A histidine tucked between two cysteines, in the CxxC motif typical of glutaredoxins, marked one edge of the site studied here. The target was a glutaredoxin family protein from Gammaproteobacteria, possibly a single domain of it, and the binder was an antibody Fv with a heavy chain (HC) and a light chain (LC). All structures and outcomes below were computed, so the effects are plausible predictions that no measurement has confirmed.

Target sequence: MLPESHDRSRICVYTRPGCHLCELLIDELLPLIRGRLDLEVLNIDTRPDWTEKYGMRIPVVEYAGQTLCQYHLDAAAIRSVLRNLPGSQARRNVYTSPRL

Starting Fv: VH: DVQLQESGPSLVKPSQTLSLTCSVTGDSVTKYRNSWIRKFPGNRLEYMGFVSPDGDTSYNPSLKSRISITRDTSKNQYYLDLNSVTTEDTATYYCANRGLKYWGQGTLVTVSA VL: DIVLTQSPATLSVTPGNSVSLSCRASQSVQNILHWYQQKSHESPRLLIKYANWLLSGIPSRFSGSGSGTDFTLSINSVETEDFGMYFCQQRLQTPTTFGGGTKLEIK

Predicted structure:
Amino acid sequence: MLPESHDRSRICVYTRPGCHLCELLIDELLPLIRGRLDLEVLNIDTRPDWTEKYGMRIPVVEYAGQTLCQYHLDAAAIRSVLRNLPGSQARRNVYTSPRL
Amino acid sequence: DVQLQESGPSLVKPSQTLSLTCSVTGDSVTKYRNSWIRKFPGNRLEYMGFVSPDGDTSYNPSLKSRISITRDTSKNQYYLDLNSVTTEDTATYYCANRGLKYWGQGTLVTVSA
Amino acid sequence: DIVLTQSPATLSVTPGNSVSLSCRASQSVQNILHWYQQKSHESPRLLIKYANWLLSGIPSRFSGSGSGTDFTLSINSVETEDFGMYFCQQRLQTPTTFGGGTKLEIK
């Protein structure tokens, strides 16, 4: 059901049309994750199970099936996820130390 | 009921500074991102930049250091200054807020000698 | 900068027929793509956010689809009030950019 349970390359924001608080959160989130994680913005009104689960909580930010924050962006939580990213497999395999 | 209205000169000479005002009613300029967008002859839109609720700014790199967006919270206004204009800056200028949901009516600014 | 290419530049249609407007991005914008309408002598009007989220108050004959690089705005049974310019916008990458627009006009 939740598409992100096995997807570690994207962060999900559960929202609905007309949610002002959601728009503010998304505006703050995009600069933090740009180039690091893909963003998926999800409309909870398209699925009854999402409406039930998230309807009183939006905006909700989830990564790998875990809630990172709701209502307001928690930049520290986002930065913590970014620091612990496995990175691209190409980047993890590429030596990036500045010297030997 | 949110309303935005642009004001300023309709004609500016090359090398001068284009200065515009956006007057906001029904919203506070400290509550949302406040943006400037322009539409060139030929219907090309360009996002110029914004000032955020906390006062931080972000500008289109194509405008480099020519652009400044500021605000006056006591007047509930925000401003565009575009320095060293050329005829290529001739456009209709819009202010907009709330993720570009609300727009002013637009003001045509012609840059001509 | 992410370039958005809209096609066709002009689309002539008889009211009652359906149309599709294309927006293609030079690189993936995921689903962070919005559609605006601008009628003559009016300011732009936000129609659709995130590729397919129809805003409240926008007629249901409007719909959006696509993700990544290829996006479509569809209008079923065009009405006379629908004529004007249509723009796509990406907000994934700074600077945010607009497409060149499609003019929808009466045939």

Residues are numbered sequentially along each chain, not by an antibody scheme. The histidine, target H20, began a helical stretch that also presented E23, L24, I26, D27 and L30. Alongside lay a strand running from D38 to N43, the T15–P17 segment and a loop bearing R34. In the starting model, the HC met the helix while the LC spanned helix, strand and loops. Each mutant was built on the baseline, meaning the best design so far, and compared with it.

## Mutant 1: LC Q93E

LC Q93E, in CDR-L3, left predicted binding about the same. The glutamine had only grazed target R34, and the glutamate rested against it more fully. An acid is a natural partner for arginine, but no salt bridge appeared in this model. The mutation was not kept.

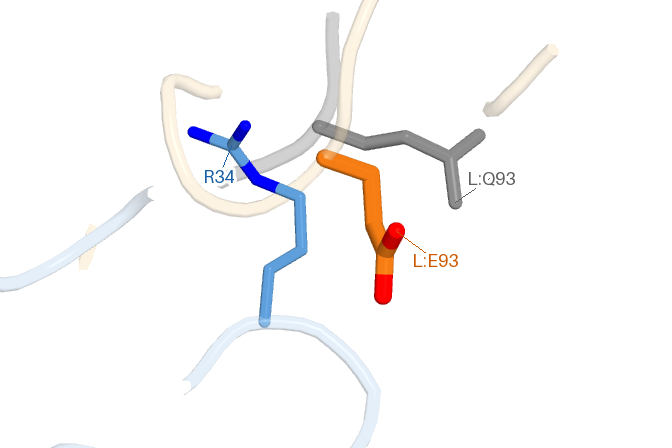
LC Q93E beside target R34, with the old side chain in gray, the new one in orange and the target in blue. Dashes in these pictures mark polar contacts in a single prediction; the text goes by what most predictions agree on, which may be fewer bonds.

## Mutant 2: HC Y32I and LC T94I

Together, HC Y32I and LC T94I were expected to reduce affinity. HC Y32, in CDR-H1, had lain against target H20 and L24, whereas LC T94, in CDR-L3, had scarcely reached R34. The mutant could not be placed confidently on the target. A branched isoleucine may be a poor substitute for a flat ring against histidine, although either mutation could have been responsible. Both were dropped.

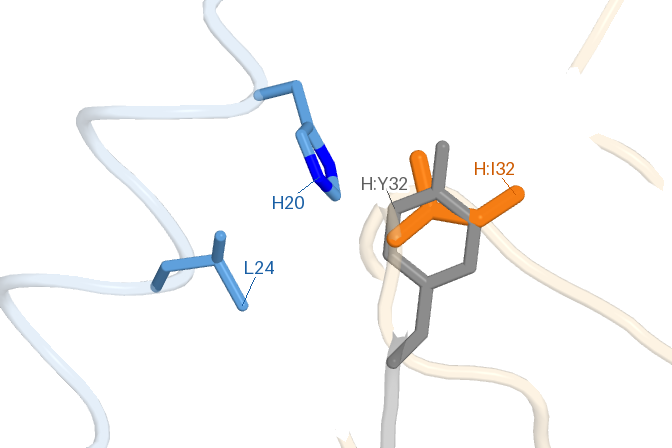
HC Y32I with target H20 and L24.

## Mutant 3: LC Y50I and W53I

With LC Y50I and W53I, both in CDR-L2, predicted binding was much weaker. LC Y50 had hydrogen-bonded to target E23 and leaned on V41. LC W53 had covered a broad patch formed by target T15, R16, P17, V41, L42 and N43. No reliable pose emerged once both rings were gone. Isoleucine is hydrophobic too, so the loss suggested that shape and reach mattered here, without showing which ring mattered more. The baseline stood.

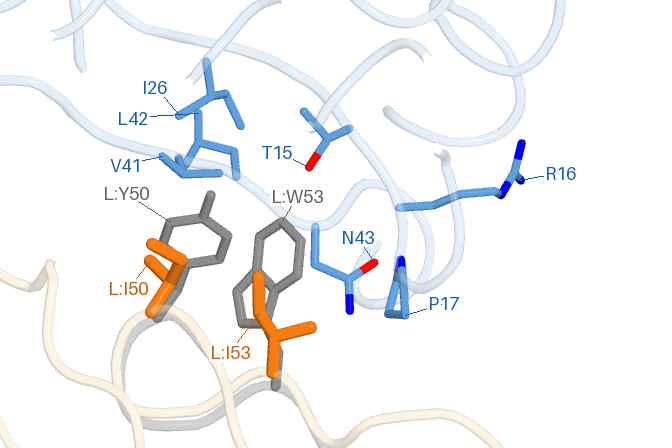
LC Y50I and W53I, laid onto the earlier design's pose, with target T15–P17, I26 and V41–N43.

## Mutant 4: LC I32F

Predicted binding was weaker for LC I32F. This CDR-L1 isoleucine had sat against target L39, a simple pairing of aliphatic side chains. With phenylalanine, the model found no dependable binding position. The longer, rigid ring may have been too bulky for the space beside the strand, and isoleucine was retained.

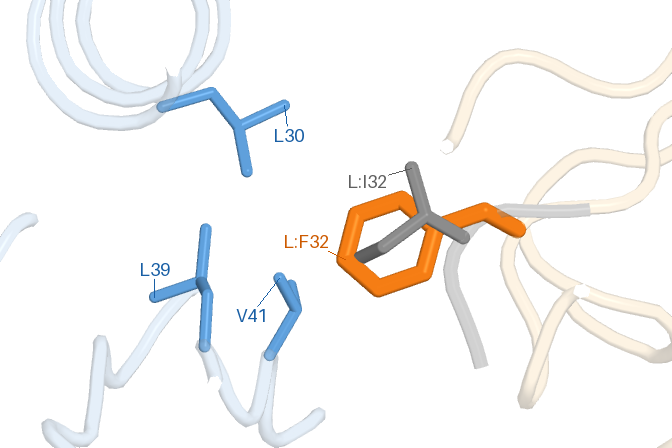
LC I32F with target L30, L39 and V41.

## Mutant 5: LC Q30N

LC Q30N, also in CDR-L1, was expected to reduce affinity. The glutamine had lain along target D38, forming hydrogen bonds to that residue and to the backbone of L39. Asparagine keeps the amide but holds it one carbon closer to the main chain, which may have suited those partners less well. The mutant's pose was too uncertain to confirm this, and the mutation was discarded.

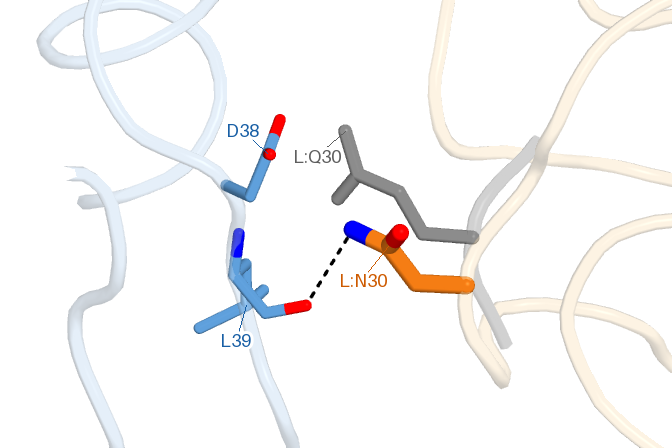
LC Q30N with target D38 and L39.

## Mutant 6: HC Y32R and LC Q30D

Combining HC Y32R with LC Q30D made predicted binding far weaker. The pair put a flexible cation where a ring had met target H20 and L24, and an acid where an amide had bonded to D38 and the L39 backbone. The model gave no trustworthy complex. With charge added at two separate parts of the interface, the loss could not be assigned to either one. The baseline was unchanged.

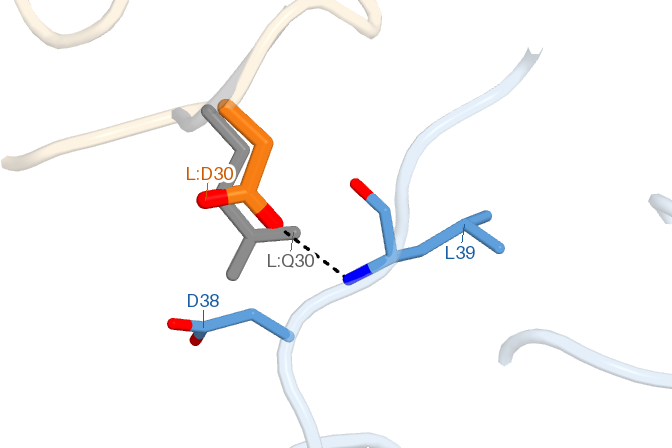
LC Q30D with target D38 and L39.

## Mutant 7: HC Y32K and LC L92M

HC Y32K with LC L92M was expected to lower affinity. Lysine removed the ring that had faced target H20 and L24. In CDR-L3, LC L92 had bonded to target R34 through its backbone, which methionine could in principle also do. That made the lysine a plausible culprit, but the mutations were not separated and the pose was unresolved. Neither was carried forward.

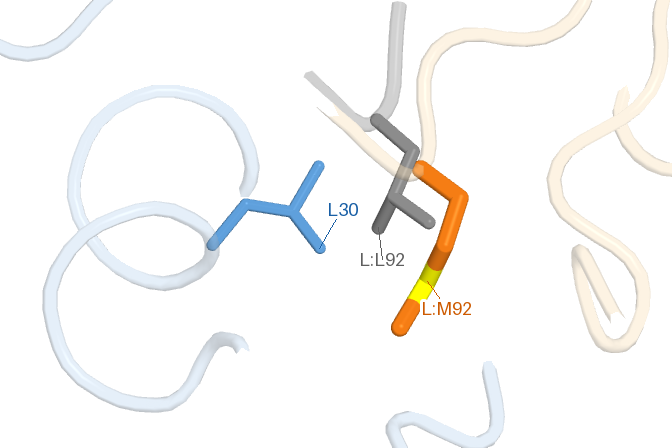
LC L92M with target L30.

## Mutant 8: LC N31F

For LC N31F, predicted binding was much weaker. The CDR-L1 asparagine had made only glancing contact with target L39 and V41, so lost contacts hardly explained a drop this large. The mutant had no convincing pose. Perhaps the residue lay too close to the strand to accommodate a ring, since light contact need not mean spare room. Asparagine stayed.

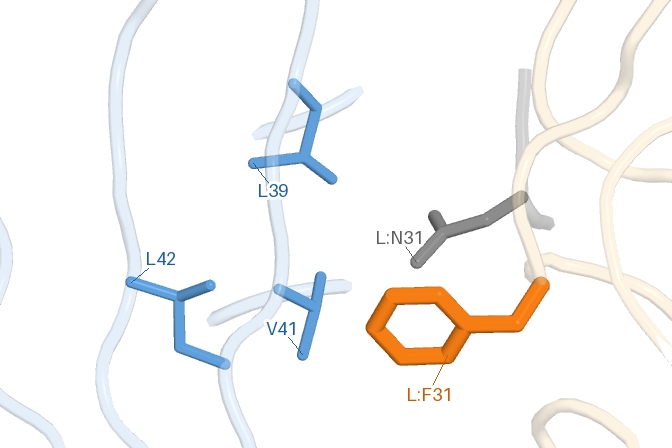
LC N31F with target L39, V41 and L42.

## Mutant 9: LC W53F

LC W53F was expected to enhance affinity. Phenylalanine kept the tryptophan's contacts with target P17, V41, L42 and N43, while those with T15 and R16 fell away in this model. The gain therefore did not come from touching more residues. A compact, nonpolar ring may simply have fitted better between the proline and the strand, as flat aromatic faces often settle well against proline. This mutant became the baseline.

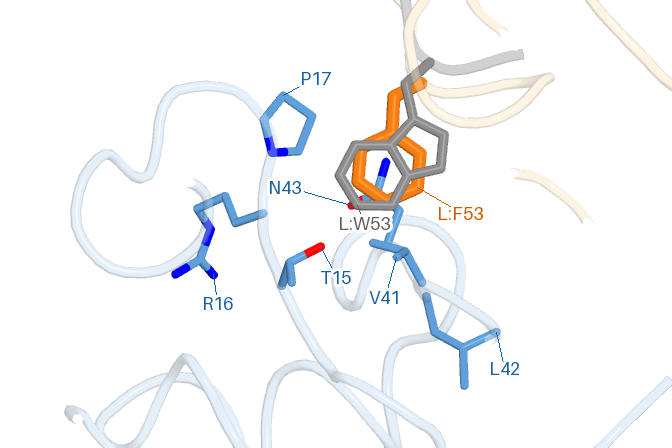
LC W53F with target T15–P17 and V41–N43.

## Mutant 10: LC Y50F

Predicted binding was essentially unchanged by LC Y50F. Removing the hydroxyl cost the hydrogen bond to target E23, but the ring still lay against I26 and V41. This suggested that the bond added little overall, perhaps because water can satisfy an exposed glutamate about as well. The baseline kept its tyrosine.

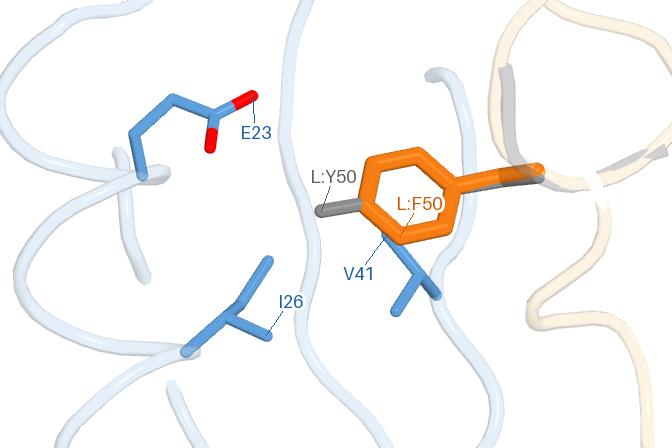
LC Y50F with target E23, I26 and V41.

## Mutant 11: HC Y32F and LC L92V

The pairing of HC Y32F and LC L92V gave stronger predicted binding. Phenylalanine met target H20 and L24 just as tyrosine had, so the hydroxyl appeared dispensable. Valine lost the backbone hydrogen bond to target R34 and only brushed L30. Nearby, LC Q93 settled against R34, and LC Q30 exchanged its bond to the L39 backbone for close contact with that residue.

These small rearrangements did not clearly explain the gain, and neither mutation could be credited alone. Both entered the baseline, joining LC W53F.

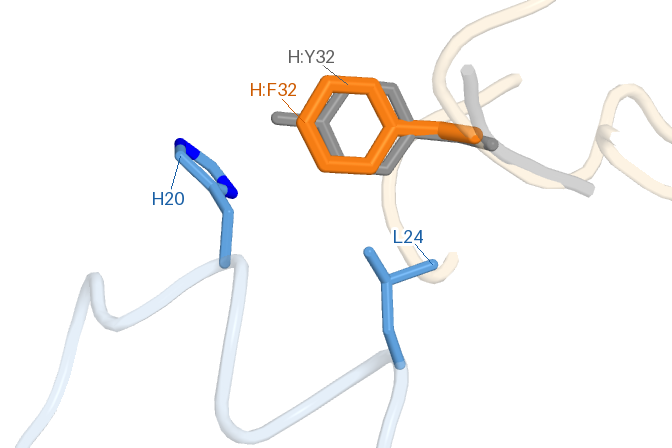
HC Y32F with target H20 and L24.

## Mutant 12: LC F53V

LC F53V was expected to reduce affinity sharply. In the baseline's model, the phenylalanine spanned target R16, P17, V41, L42 and N43. With valine, no credible pose remained. This short, branched side chain probably could not bridge loop and strand, so the benefit of shrinking tryptophan did not extend to giving up the ring. Phenylalanine was retained.

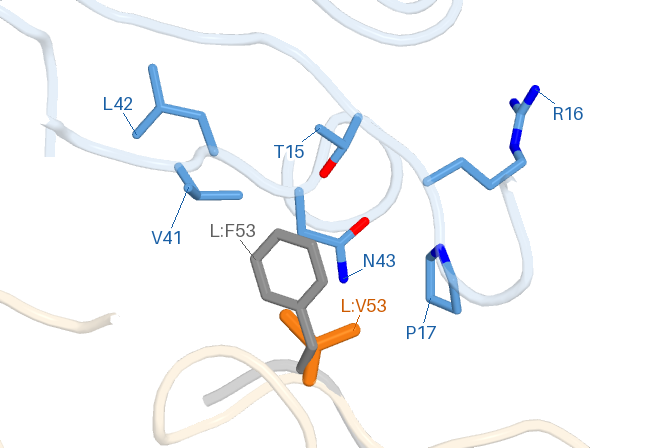
LC F53V with target T15–P17 and V41–N43.

## Mutant 13: LC F53Y and L54K

Predicted binding was far weaker with LC F53Y and L54K. Tyrosine added a hydroxyl to the ring lying between target P17 and the strand. Lysine replaced a neighboring CDR-L2 leucine that had just reached P17, bringing positive charge toward the loop that carries R16. The complex could not be modelled with confidence. An unpartnered hydroxyl or the added charge might have been responsible, and both mutations were set aside.

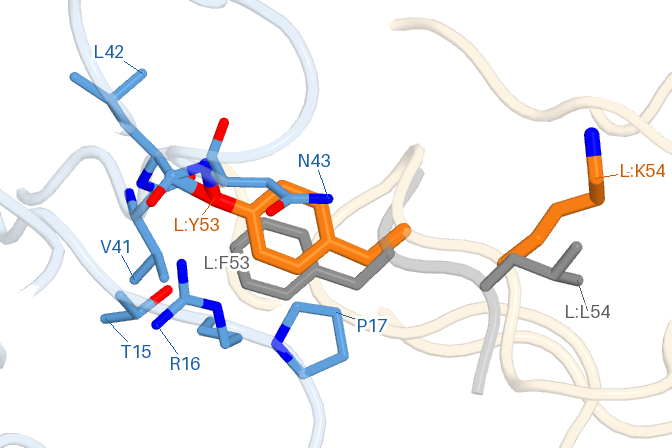
LC F53Y and L54K with target T15–P17 and V41–N43.

## Mutant 14: LC N31W and R91H

LC N31W together with R91H was expected to reduce affinity greatly. In the current baseline, LC N31 lay against target E40 and hydrogen-bonded to the V41 backbone, while LC R91, in CDR-L3, formed a salt bridge with D27. Tryptophan may have crowded the strand, as suspected for phenylalanine earlier. Histidine is shorter than arginine and mostly neutral, making it an unlikely replacement in the bridge. No firm pose was available to distinguish these effects, and the baseline held.

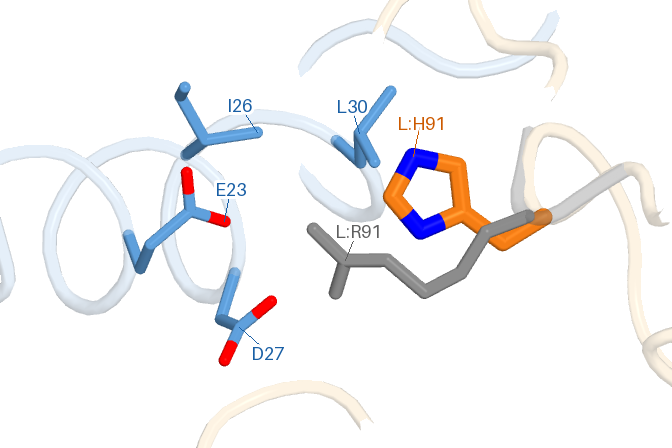
LC R91H, laid onto the earlier design's pose, with target E23, I26, D27 and L30.

## Mutant 15: HC F32P and LC R91H

HC F32P plus LC R91H left predicted binding much weaker. Proline made no consistent contact with the target, giving up the phenylalanine's hold on H20 and L24. Histidine lost the salt bridge to target D27 and only skimmed L30. LC Y50 also lost its contact and hydrogen bond with target E23. The grip on the helix thus seemed to loosen along its length, though each mutation's share was unknown. Neither was kept.

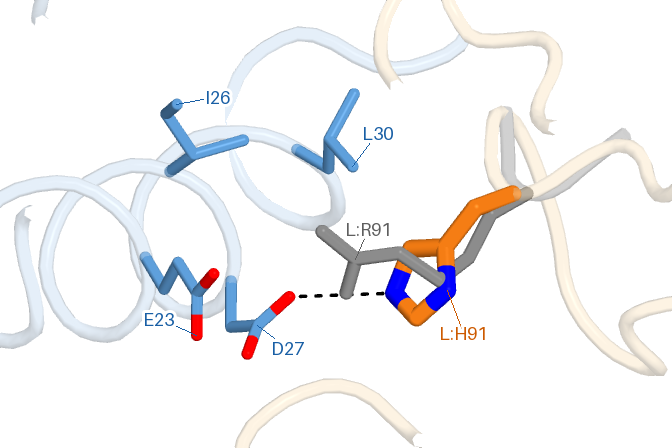
LC R91H with target E23, I26, D27 and L30.

## Mutant 16: HC R33S and LC K49R

A large reduction in affinity was expected from HC R33S with LC K49R. HC R33, in CDR-H1, had lain against target D27 and formed a salt bridge with it, whereas serine had no lasting contact. At framework position LC 49, arginine preserved the lysine's salt bridge to target E23 and pressed against that residue. The pose shifted, and LC Q93 came away from target R34. Losing a partner for D27 seemed the likelier cause, although the bulkier arginine could have contributed. Both mutations were dropped.

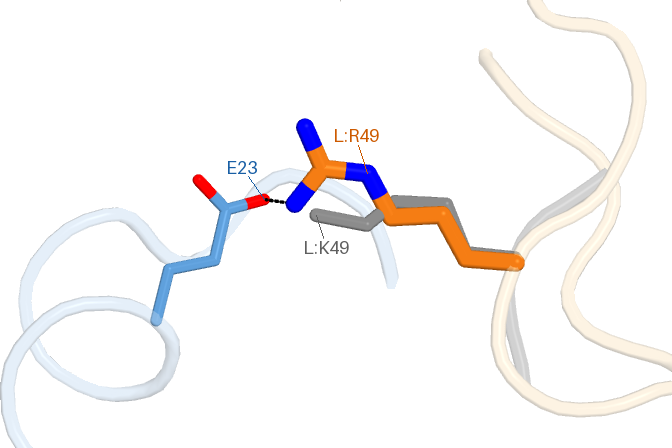
LC K49R with target E23.

## Mutant 17: HC F32E and LC F53Y

With HC F32E and LC F53Y, predicted binding was far weaker. Glutamate replaced the ring on target H20 and L24, adding negative charge near a helix that already carried E23 and D27. Tyrosine again put a hydroxyl on the ring facing target P17 and V41–N43. The pose was uncertain. Both mutants containing LC Y53 had now fared badly, but each carried another potentially disruptive mutation. The baseline stayed as it was.

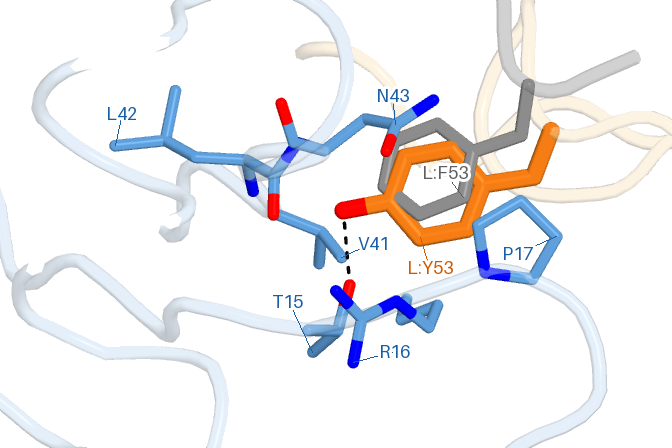
LC F53Y with target T15–P17 and V41–N43.

## Mutant 18: LC Q30D and Q93E

LC Q30D combined with Q93E was expected to enhance affinity. LC E93 kept the glutamine's contact with target R34 and added a salt bridge. LC D30 still lay against target D38 and L39, losing the hydrogen bond to D38 but restoring one to the L39 backbone. The backbone of LC S28 also gained a bond to R34, while LC N31 closed on target V41 and LC I32 on L30.

The aspartate sat near the like charge of D38, a cost apparently outweighed by the closer fit around it. Credit belonged to the pair in this background, since Q93E alone had been neutral earlier and Q30D had fared poorly alongside HC Y32R. Both mutations were kept.

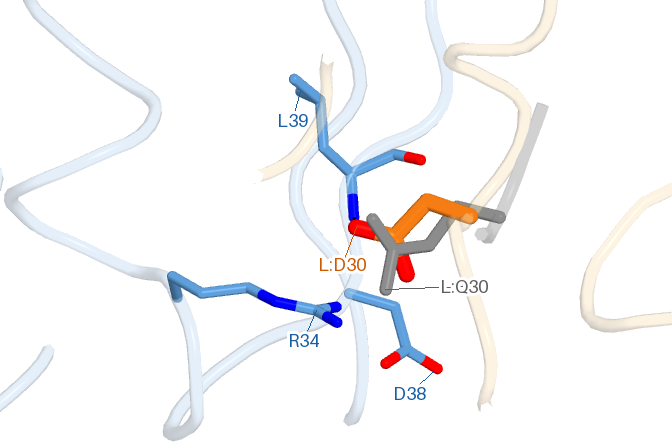
LC Q30D with target R34, D38 and L39.

## The resulting design

Mutant 18 was the best design overall, carrying HC Y32F and LC Q30D, W53F, L92V and Q93E. Its interface was modelled with confidence, and its predicted binding was much stronger than that of the starting Fv.

Final Fv: VH: DVQLQESGPSLVKPSQTLSLTCSVTGDSVTKFRNSWIRKFPGNRLEYMGFVSPDGDTSYNPSLKSRISITRDTSKNQYYLDLNSVTTEDTATYYCANRGLKYWGQGTLVTVSA VL: DIVLTQSPATLSVTPGNSVSLSCRASQSVDNILHWYQQKSHESPRLLIKYANFLLSGIPSRFSGSGSGTDFTLSINSVETEDFGMYFCQQRVETPTTFGGGTKLEIK

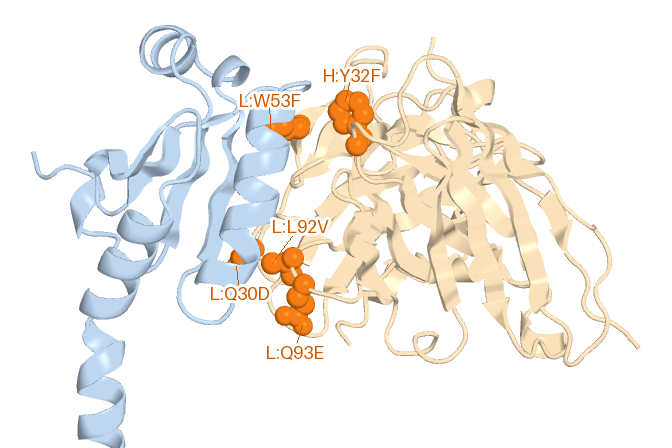
The whole final complex, with the target in pale blue, the binder in pale orange and the side chains that differ from the start as orange spheres.

## What the predictions favored

The predictions favored aromatic rings on the target's nonpolar patches. The clearest case was phenylalanine at LC 53, over target P17 and V41–N43, where it outperformed both tryptophan and valine. Tyrosine and phenylalanine served about equally at LC 50, against target I26 and V41. At HC 32, facing target H20, phenylalanine was part of a gain, and every nonaromatic replacement belonged to a pair with weaker predicted binding.

The acidic helix appeared to suit positive partners, with LC K49 at target E23 and both LC R91 and HC R33 at D27, although only R91 retained a salt bridge to D27 in the final model. Target R34 was met by glutamate at LC 93, valine at LC 92 and the backbone of LC S28. Along the strand, the favored combination was LC D30 and N31 bonding to the target backbone, with LC I32 against target L30 and L39. Support for D30 came only in company with E93.

The predictions argued against bulky rings at LC 31 and 32, asparagine at LC 30 and removal of the ring at LC 53. On the less direct evidence of paired mutations, they also discouraged tyrosine at LC 53, charge or proline at HC 32, and giving up either arginine facing target D27.